# Reshaping a minibinder against a Rhizobium alpha/beta hydrolase

Our target is an alpha/beta hydrolase from Rhizobium laguerreae, or possibly one domain of it: MNDVVSAEGFADAHARIAFVGLSQGAIVALDAVASGRWRIGALVSFAGLLPPQRISSASRDTPVLLVHGGRDTTIPATASTLAAAQLGAAGFKVELDIEPGVGHTISSSGAEKALAFLKQTLA

Our starting binder has 64 residues: MELGLRFRRDSDSVDDFLIIIEFDDDDNLHVRAFDNGPEVVPTKENKSQSIKVNGITVDVSLED

Modelled complex:
């Protein structure tokens, strides 16, 4: 993953930007927001994890949706549960959705939740 | 106008992806794959477009 997540983005311009990631893309997005490098209008993580780190309060006004399949054998769903707890403790508004029966993927239901979340947060 | 997004898998094997969604100052919708990937900008004349990222097709629409 290269430097597209650089610190060149800024608060007012970012309110209308969202990141949507799956797996490693979700990890990159979560890291970018949690580190304070990006303050954006919304973050959607599918089947991701939050790497161990100090969580910056500078970006806590970024709304976060975490969606994770309960049958995911690549990245356990507890990774999203832990990320929700850590981000929530740092002051982020976090929604968590664990989908029973879903593996390491984006389900139709997860995609619909992401769309609703994005409409609500980017409007 | 409203954002429309649909994620379609090309196969049971799903890799990673990261997309960036932005409404610009003129309320145009931009959806692009991370890191020099494809970008779509739906318009009044072409309201529905798709981008493909790592085995997932993202259908993007701009609806009234």
């Amino acid at each position: 993953m290269n430097d597209v997540v650089s610190a060149e983005g800024f608060a007012d311009a970012h309110a209308r930007i969202a990141f949507v990631g799956l797996s490693q893309g979700a990890i990159v997005a979560l890291d970018a927001v949690a580190s304070g490098r990006w303050r954006i209008g919304a973050l959607v993580s599918f089947a991701g994890l939050l790497p161990p780190q100090r969580i910056s309060s500078a970006s806590r006004d970024t709304p976060v949706l975490l969606v994770h399949g309960g049958r995911d054998t690549t990245i356990p769903a507890t990774a999203s549960t832990l990320a929700a707890a850590q981000l929530g403790a740092a002051g982020f508004k976090v929604e968590l959705d664990i989908e029973p029966g879903v593996g390491h993927t984006i389900s139709s239901s997860g995609a619909e939740k992401a769309l609703a979340f994005l409409k609500q947060t980017l409007a | 106008m409203e954002l429309g997004l649909r994620f379609r898998r090309d196969s049971d094997s799903v890799d990673d992806f990261l997309i960036i969604i932005e409404f610009d100052d003129d309320d145009n919708l931009h959806v692009r794959a991370f890191d020099n990937g494809p970008e779509v900008v739906p318009t009044k004349e072409n309201k529905s477009q798709s981008i493909k990222v790592n085995g997932i097709t993202v259908d993007v629409s701009l609806e009234d």

Let's look at the site. The binder's second strand runs alongside target residues Arg16 to Leu22, pairing with them through backbone hydrogen bonds. Its first strand lies against the target's loop residue Ile106 and helix residues Ale111 and Leu115.

Nothing here is measured; every structure and outcome is a prediction. Each step makes a few swaps in the parent, the best binder so far.

## Step 1: p.Leu5Pro/p.Glu22Phe

We begin with Leu5, which rests on target Leu115, and Glu22, which rests on target Ile17. With proline and phenylalanine in their places, the design ranks worse. No reliable pose emerges, though proline, lacking a backbone NH, may disrupt the first strand.

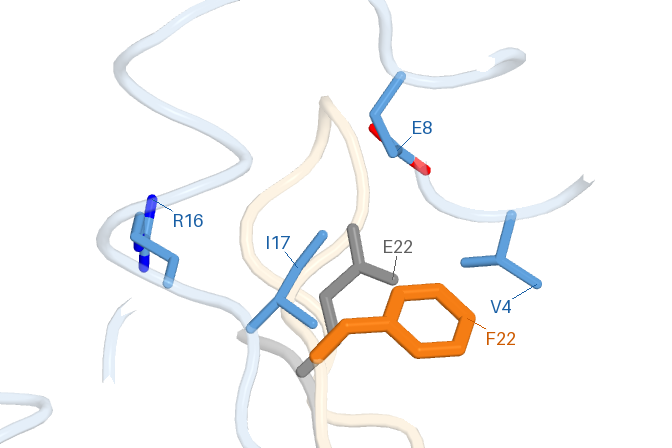
The p.Glu22Phe swap, with the old side chain gray, the new one orange, and target residues including Arg16 and Ile17 blue. Here and below, any dashes link polar atoms that lie close in one sampled model; only those that persist from model to model count as bonds in the text.

## Step 2: p.Leu18Thr/p.Asp25Tyr/p.Asp27Tyr

Leu18 touches target Gly25 and Val28, Asp27 forms a salt bridge with target Arg16, and Asp25 has no regular partner. The variant ranks far worse and cannot be placed with confidence. Giving up both a hydrophobic side chain and a paired charge is a plausible cause.

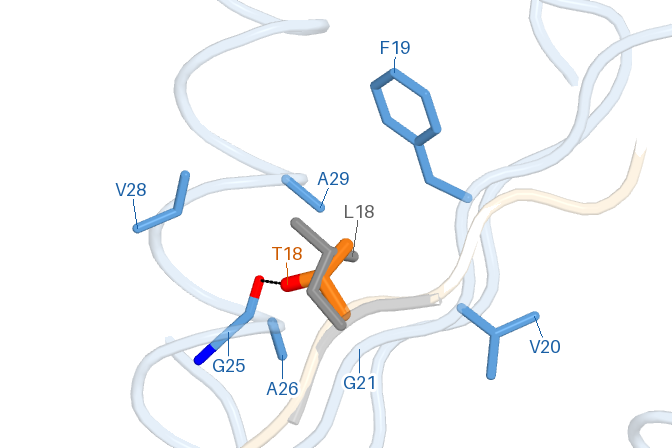
The p.Leu18Thr swap near target Phe19, Gly25 and Val28.

## Step 3: p.Val14Asp/p.Phe17Gly

Both old residues cover target Leu22, and Phe17 also reaches target Val20 and Ile106. Aspartate and glycine are predicted to bind more weakly. The pose is uncertain, but a charge and a missing side chain seem poor matches for this greasy patch.

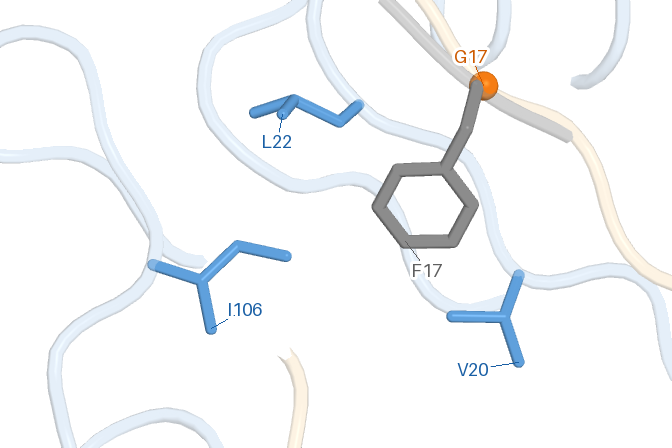
The p.Phe17Gly swap beside target Val20, Leu22 and Ile106.

## Step 4: p.Leu5Tyr/p.Phe7Gln/p.Glu22Asp

Now we change Leu5 and Glu22, on target Leu115 and Ile17, together with Phe7, which meets target Val20, Ile106 and Ala111. The modelled interface deteriorates sharply, leaving no trustworthy pose. Polar glutamine among hydrophobic neighbours may be part of the trouble.

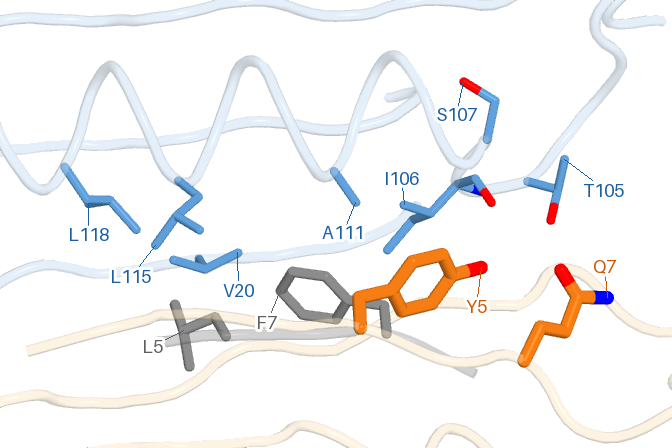
The p.Leu5Tyr/p.Phe7Gln swaps, laid onto the parent's pose, near target Ile106, Ala111 and Leu115.

## Step 5: p.Phe7Leu/p.Phe17Trp/p.Ile19Trp

All three old side chains converge on target Val20. One shrinks, two grow, and the design ranks far worse. We have no dependable structure, but two tryptophans may overcrowd the space.

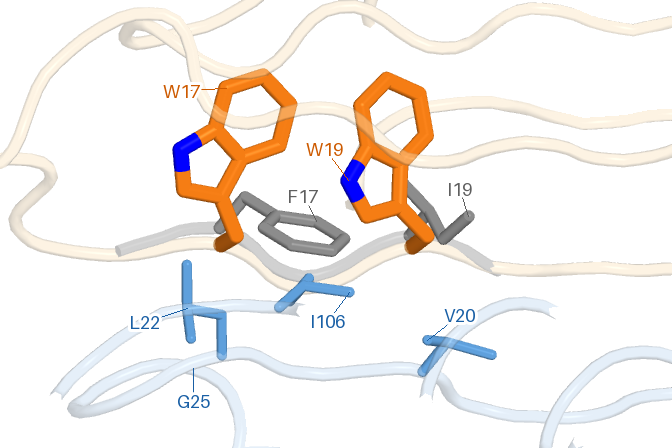
The p.Phe17Trp/p.Ile19Trp swaps around target Val20, Leu22 and Ile106.

## Step 6: p.Leu5Val/p.Ile21Val/p.Phe23Met

Leu5 sits on target Leu115, while Ile21 and Phe23 make backbone bonds to target Ala18 and Arg16. This combination ranks worse.

Those bonds survive, and new contacts appear, including Val21 with target Leu118. However, Val5 only grazes target Ala111 and Leu115, and binder Val14 leaves target Leu22. Perhaps these losses outweigh the gains.

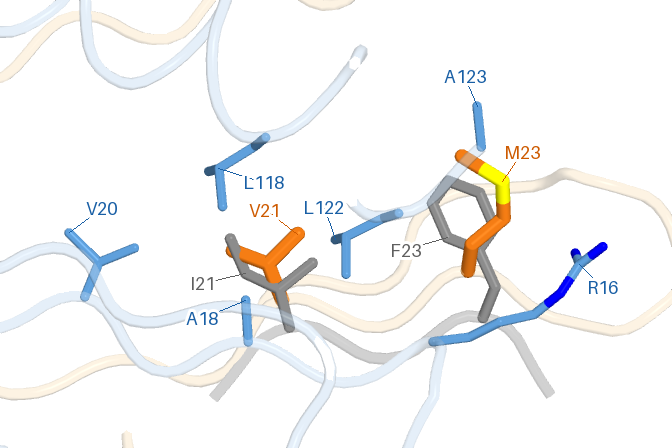
The p.Ile21Val/p.Phe23Met swaps near target Arg16, Ala18 and Leu118.

## Step 7: p.Ile20Trp/p.Ile21Gln/p.Glu22Trp

These consecutive strand residues meet target Phe19, Ala18 and Ile17, respectively. The variant is predicted to bind far more weakly, and its placement is unresolved. Two bulky rings flanking a polar side chain might disturb the strand pairing.

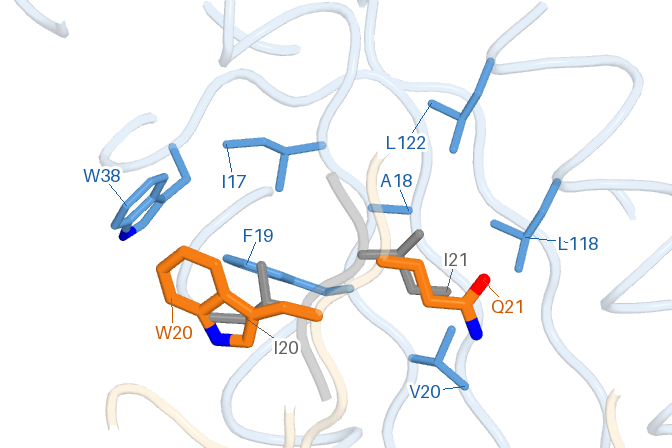
The p.Ile20Trp/p.Ile21Gln swaps along target Ile17, Ala18 and Phe19.

## Step 8: p.Arg9Lys/p.Ile21Leu/p.Asp25Gly

Arg9 brushes target Thr105, Ile21 pairs with target Ala18, and Asp25 makes no lasting contact. The ranking is essentially unchanged, so we keep the parent.

The new residues behave like the old, probably because the two interface swaps are conservative. Elsewhere, binder Phe23 adds a hydrogen bond to target Arg16, while binder Phe7 loses target Val20.

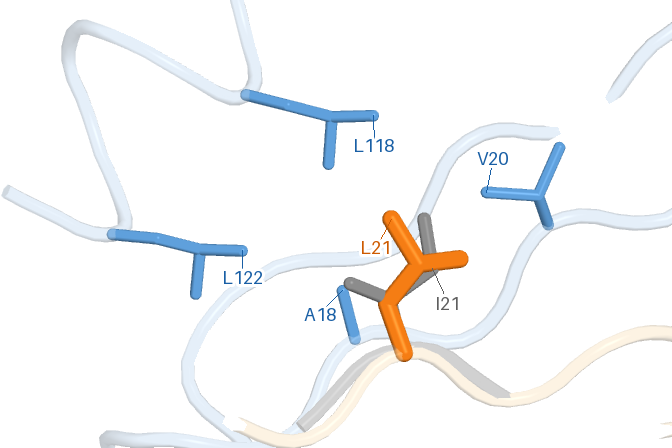
The p.Ile21Leu swap near target Ala18, Val20 and Leu118.

## Step 9: p.Asp16Pro/p.Leu18Met/p.Glu22Arg

Loop residue Asp16 touches target Gln24, Leu18 meets target Gly25 and Val28, and Glu22 lies on target Ile17. The modelled interface improves, and this becomes the parent.

Pro16 spans target Ser23 and Gln24, Met18 reaches target Phe19, Gly25 and Ala29, and Arg22 keeps target Ile17, although binder Phe17 loses target Val20. Proline may steady the loop, and flexible methionine may fit between the target's strand and helix, but we cannot divide the credit.

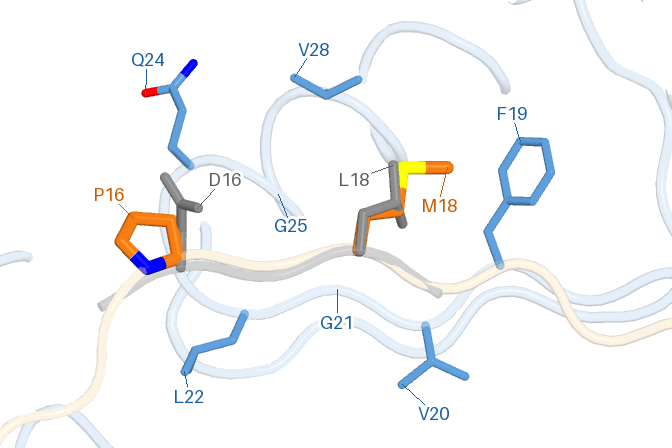
The p.Asp16Pro/p.Leu18Met swaps beside target Phe19, Gln24 and Gly25.

## Step 10: p.Asp24Ser/p.Ile56Phe

Asp24 has a backbone hydrogen bond with target Arg16, and Ile56, on the sixth strand, just skims target Leu22. The variant is predicted to bind more tightly, so both swaps go forward.

Ser24 keeps the bond, and Phe56 covers target Leu22 and Ile106. Other gains include binder Val14 against target His104. The larger ring plausibly fills a gap, though serine may contribute too.

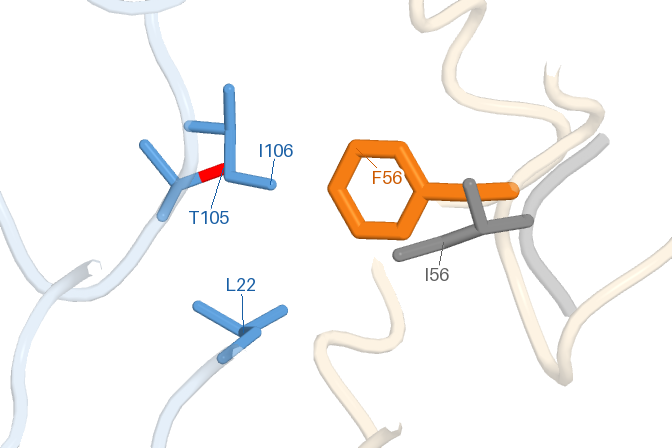
The p.Ile56Phe swap near target Leu22, Thr105 and Ile106.

## Step 11: p.Leu5Arg/p.Arg22Met/p.Arg32Met

In this parent, Leu5 lightly touches target Leu115 and Leu118. Both arginines meet target Val4, and Arg22 also meets target Ile17. The result ranks far worse, with no convincing pose. A charge beside the target's helix leucines is one suspect, and loss of the arginines is another.

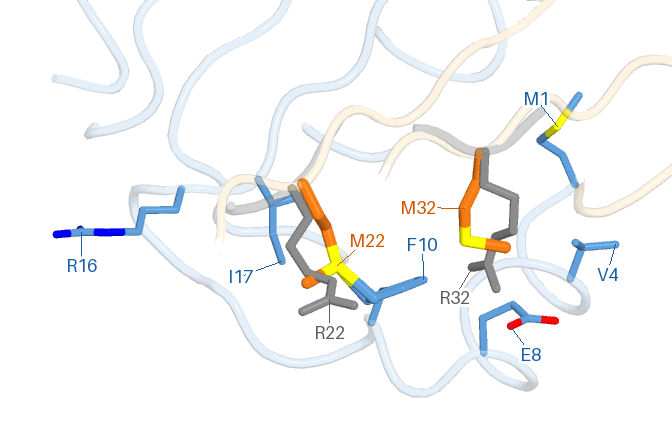
The p.Arg22Met/p.Arg32Met swaps near target Val4, Glu8 and Ile17.

## Step 12: p.Phe7Leu/p.Met18Ala/p.Phe34Leu

Phe7 contacts target Ile106, Met18 spans target Phe19, Gly21, Gly25 and Ala29, and Phe34 touches target Met1. With all three made smaller, the modelled interface deteriorates greatly.

Leu7 finds target Ile106 and Ala111, and Leu34 moves to target Phe19, which is also Ala18's only remaining partner. Losing methionine's reach is a likely contributor.

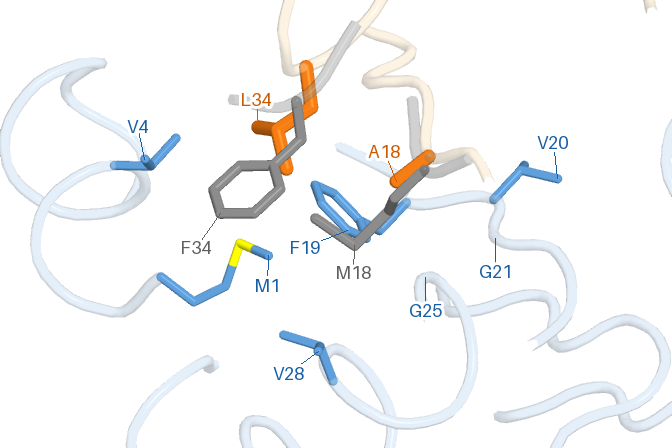
The p.Met18Ala/p.Phe34Leu swaps near target Met1, Phe19 and Gly25.

## Step 13: p.Phe17Leu/p.Asp27Asn/p.Phe34Ala

Phe17 lies against target Leu22 and Ile106, Asp27 pairs with target Arg16, and Phe34 meets target Met1. Predicted binding is far weaker.

Leu17 keeps its backbone bond but loses the packing, Asn27 turns the salt bridge into a hydrogen bond, and Ala34 has no steady partner. Any of these could matter, and backbone pairing alone seems insufficient.

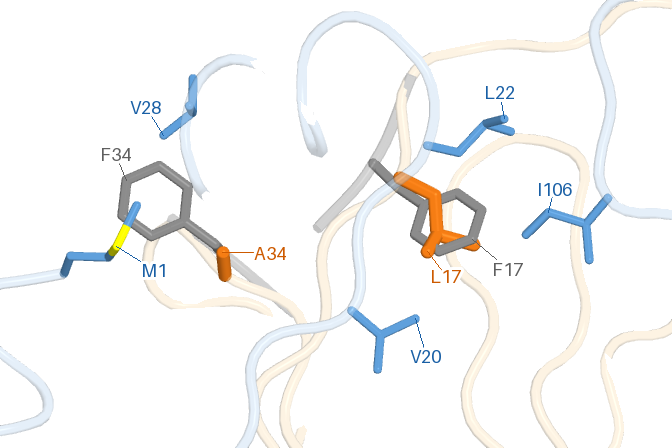
The p.Phe17Leu/p.Phe34Ala swaps with target Met1, Leu22 and Ile106.

## Step 14: p.Leu3Arg/p.Arg9Glu/p.Phe17Ala

Leu3 rests on target Leu115 and Leu118, Arg9 hydrogen-bonds to target Thr105, and Phe17 covers target Leu22 and Ile106. This design ranks far worse and finds no reliable placement. Stripping hydrophobic cover from two patches at once could explain that.

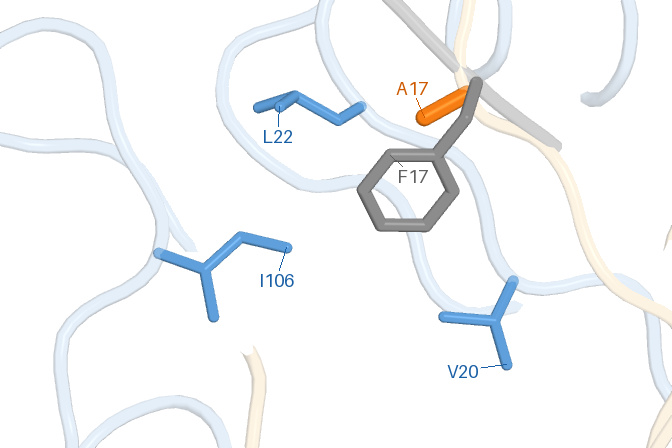
The p.Phe17Ala swap beside target Val20, Leu22 and Ile106.

## Step 15: p.Glu2Tyr/p.Leu3Trp/p.Ala33Val

Glu2 forms a salt bridge with target Lys119, Leu3 touches target Leu115 and Leu118, and Ala33 has no consistent contact. The variant ranks better and becomes the parent.

Trp3 stretches across target Leu115, Leu118, Lys119 and Leu122, with a backbone hydrogen bond to that lysine. Binder Phe7 also regains target Ala111. Neither Tyr2 nor Val33 holds on to the target, so the broad indole ring is the likeliest explanation, although it isn't tested alone.

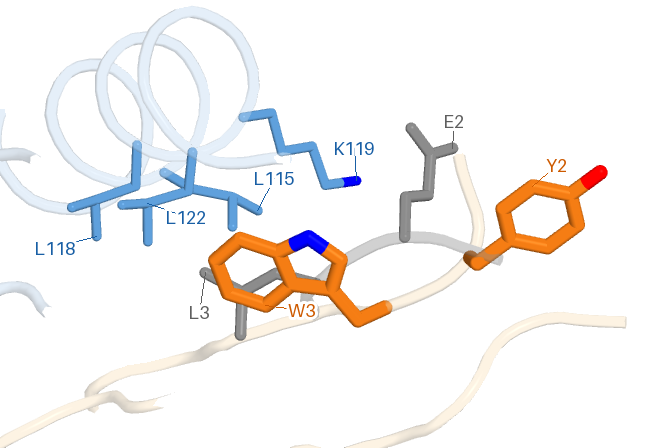
The p.Glu2Tyr/p.Leu3Trp swaps along target Leu115, Leu118, Lys119 and Leu122.

## Step 16: p.Trp3Leu/p.Arg9Gln/p.Ile21Leu

Trp3 lies along that target helix, Arg9 bonds to target Thr105, and Ile21 pairs with target Ala18. The modelled interface deteriorates. Gln9 and Leu21 preserve those bonds, but Leu3 falls short of target Lys119 and Leu122, which may account for the decline.

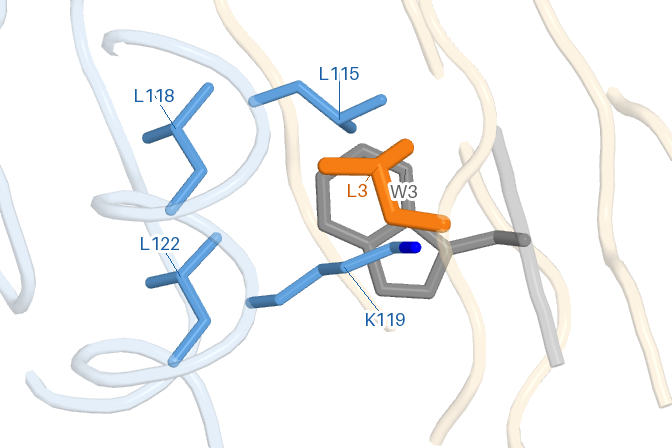
The p.Trp3Leu swap beside target Leu115, Leu118, Lys119 and Leu122.

## Step 17: p.Ile21Leu/p.Ile51Phe

Ile21 pairs with target Ala18, while Ile51, on the fifth strand, has no stable target contact. Together the swaps rank worse. Leu21 still pairs, Phe51 gains no partner, and binder Ser24 loses its bond to target Arg16. These contacts offer no clear explanation.

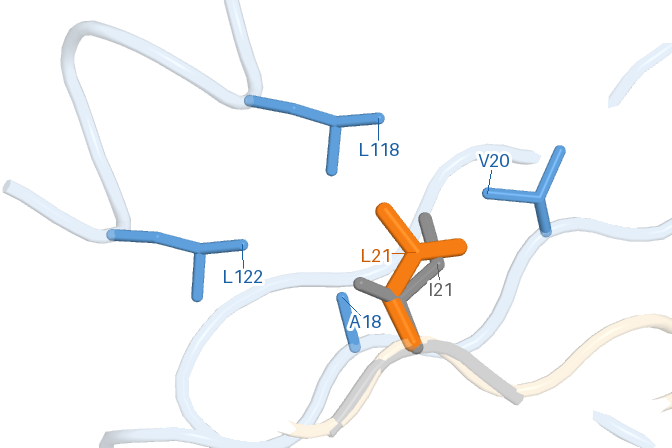
The p.Ile21Leu swap among target Ala18, Val20 and Leu122.

## Step 18: p.Leu5Lys/p.Phe56Leu

Leu5 grazes target Leu115 and Leu118, and Phe56 covers target Leu22 and Ile106. The variant is predicted to bind far more weakly, and its pose is uncertain. Lysine's charge may suit the helix face poorly, while leucine may reopen the gap that the ring fills.

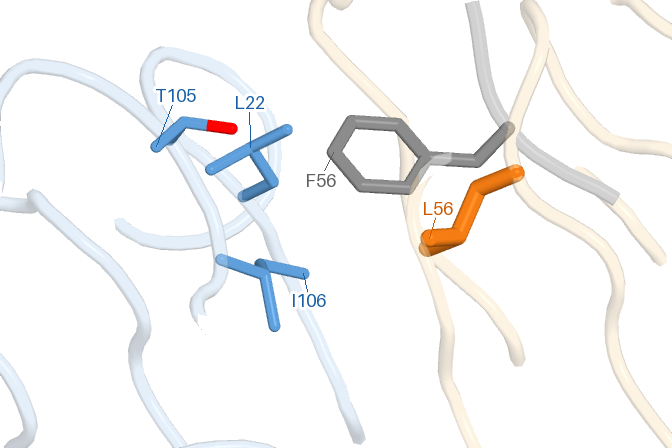
The p.Phe56Leu swap near target Leu22, Thr105 and Ile106.

## Step 19: p.Trp3Leu/p.Ile21Leu

Leucine replaces both Trp3, which spans the target from Leu115 to Leu122, and Ile21, the partner of target Ala18. The design ranks worse.

Leu21 picks up target Val20 and binder Val14 gains target Leu22, but Leu3 again misses target Lys119 and Leu122. That fits a preference for tryptophan, although position 21 could share the blame.

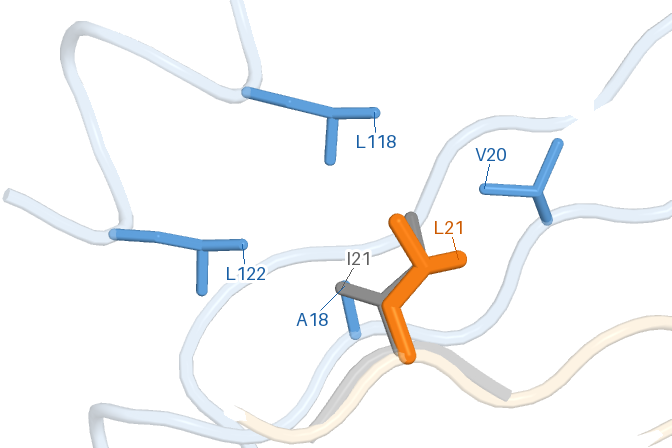
The p.Ile21Leu swap with target Ala18, Val20 and Leu118.

## What this target wants

The best design comes from step 15. It carries p.Glu2Tyr/p.Leu3Trp/p.Asp16Pro/p.Leu18Met/p.Glu22Arg/p.Asp24Ser/p.Ala33Val/p.Ile56Phe, ranks far better than the start, and has a confidently predicted interface.

Here is its sequence: MYWGLRFRRDSDSVDPFMIIIRFSDDDNLHVRVFDNGPEVVPTKENKSQSIKVNGFTVDVSLED

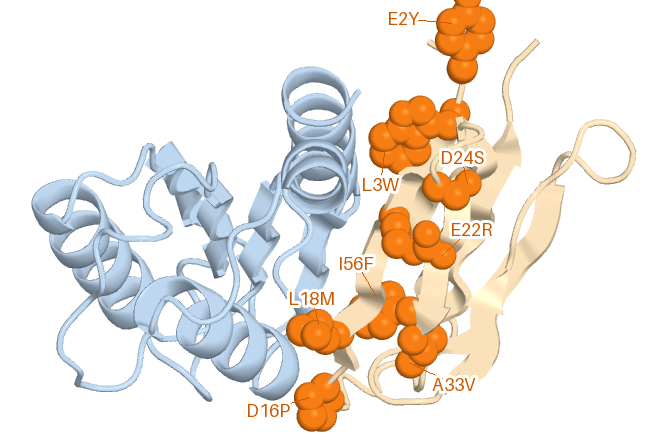
The final complex, with the target pale blue, the binder pale orange, and side chains that differ from the start as orange spheres.

So what do the predictions favor? They favor a binder strand whose residues 17, 19, 21 and 23 pair with the backbone of target Leu22, Val20, Ala18 and Arg16, with well-fitted hydrophobic side chains around it. Phenylalanines at binder positions 7, 17 and 56 gather around target Ile106, and a tryptophan at 3 covers the target from Leu115 to Leu122. A long, flexible methionine at 18 reaches from target Phe19 to Ala29, while proline at 16 rests on target Ser23 and Gln24.

Charges find their place at the edges, where binder Asp27, Glu63 and Arg9 meet target Arg16, Lys119 and Thr105, respectively.

Because the swaps come in groups, the warnings are inferences. The predictions disfavor proline or positive charge at binder position 5, smaller side chains at 3, 7, 17, 18 or 56, loss of the acid at 27, and tryptophans crowded into the pairing strand.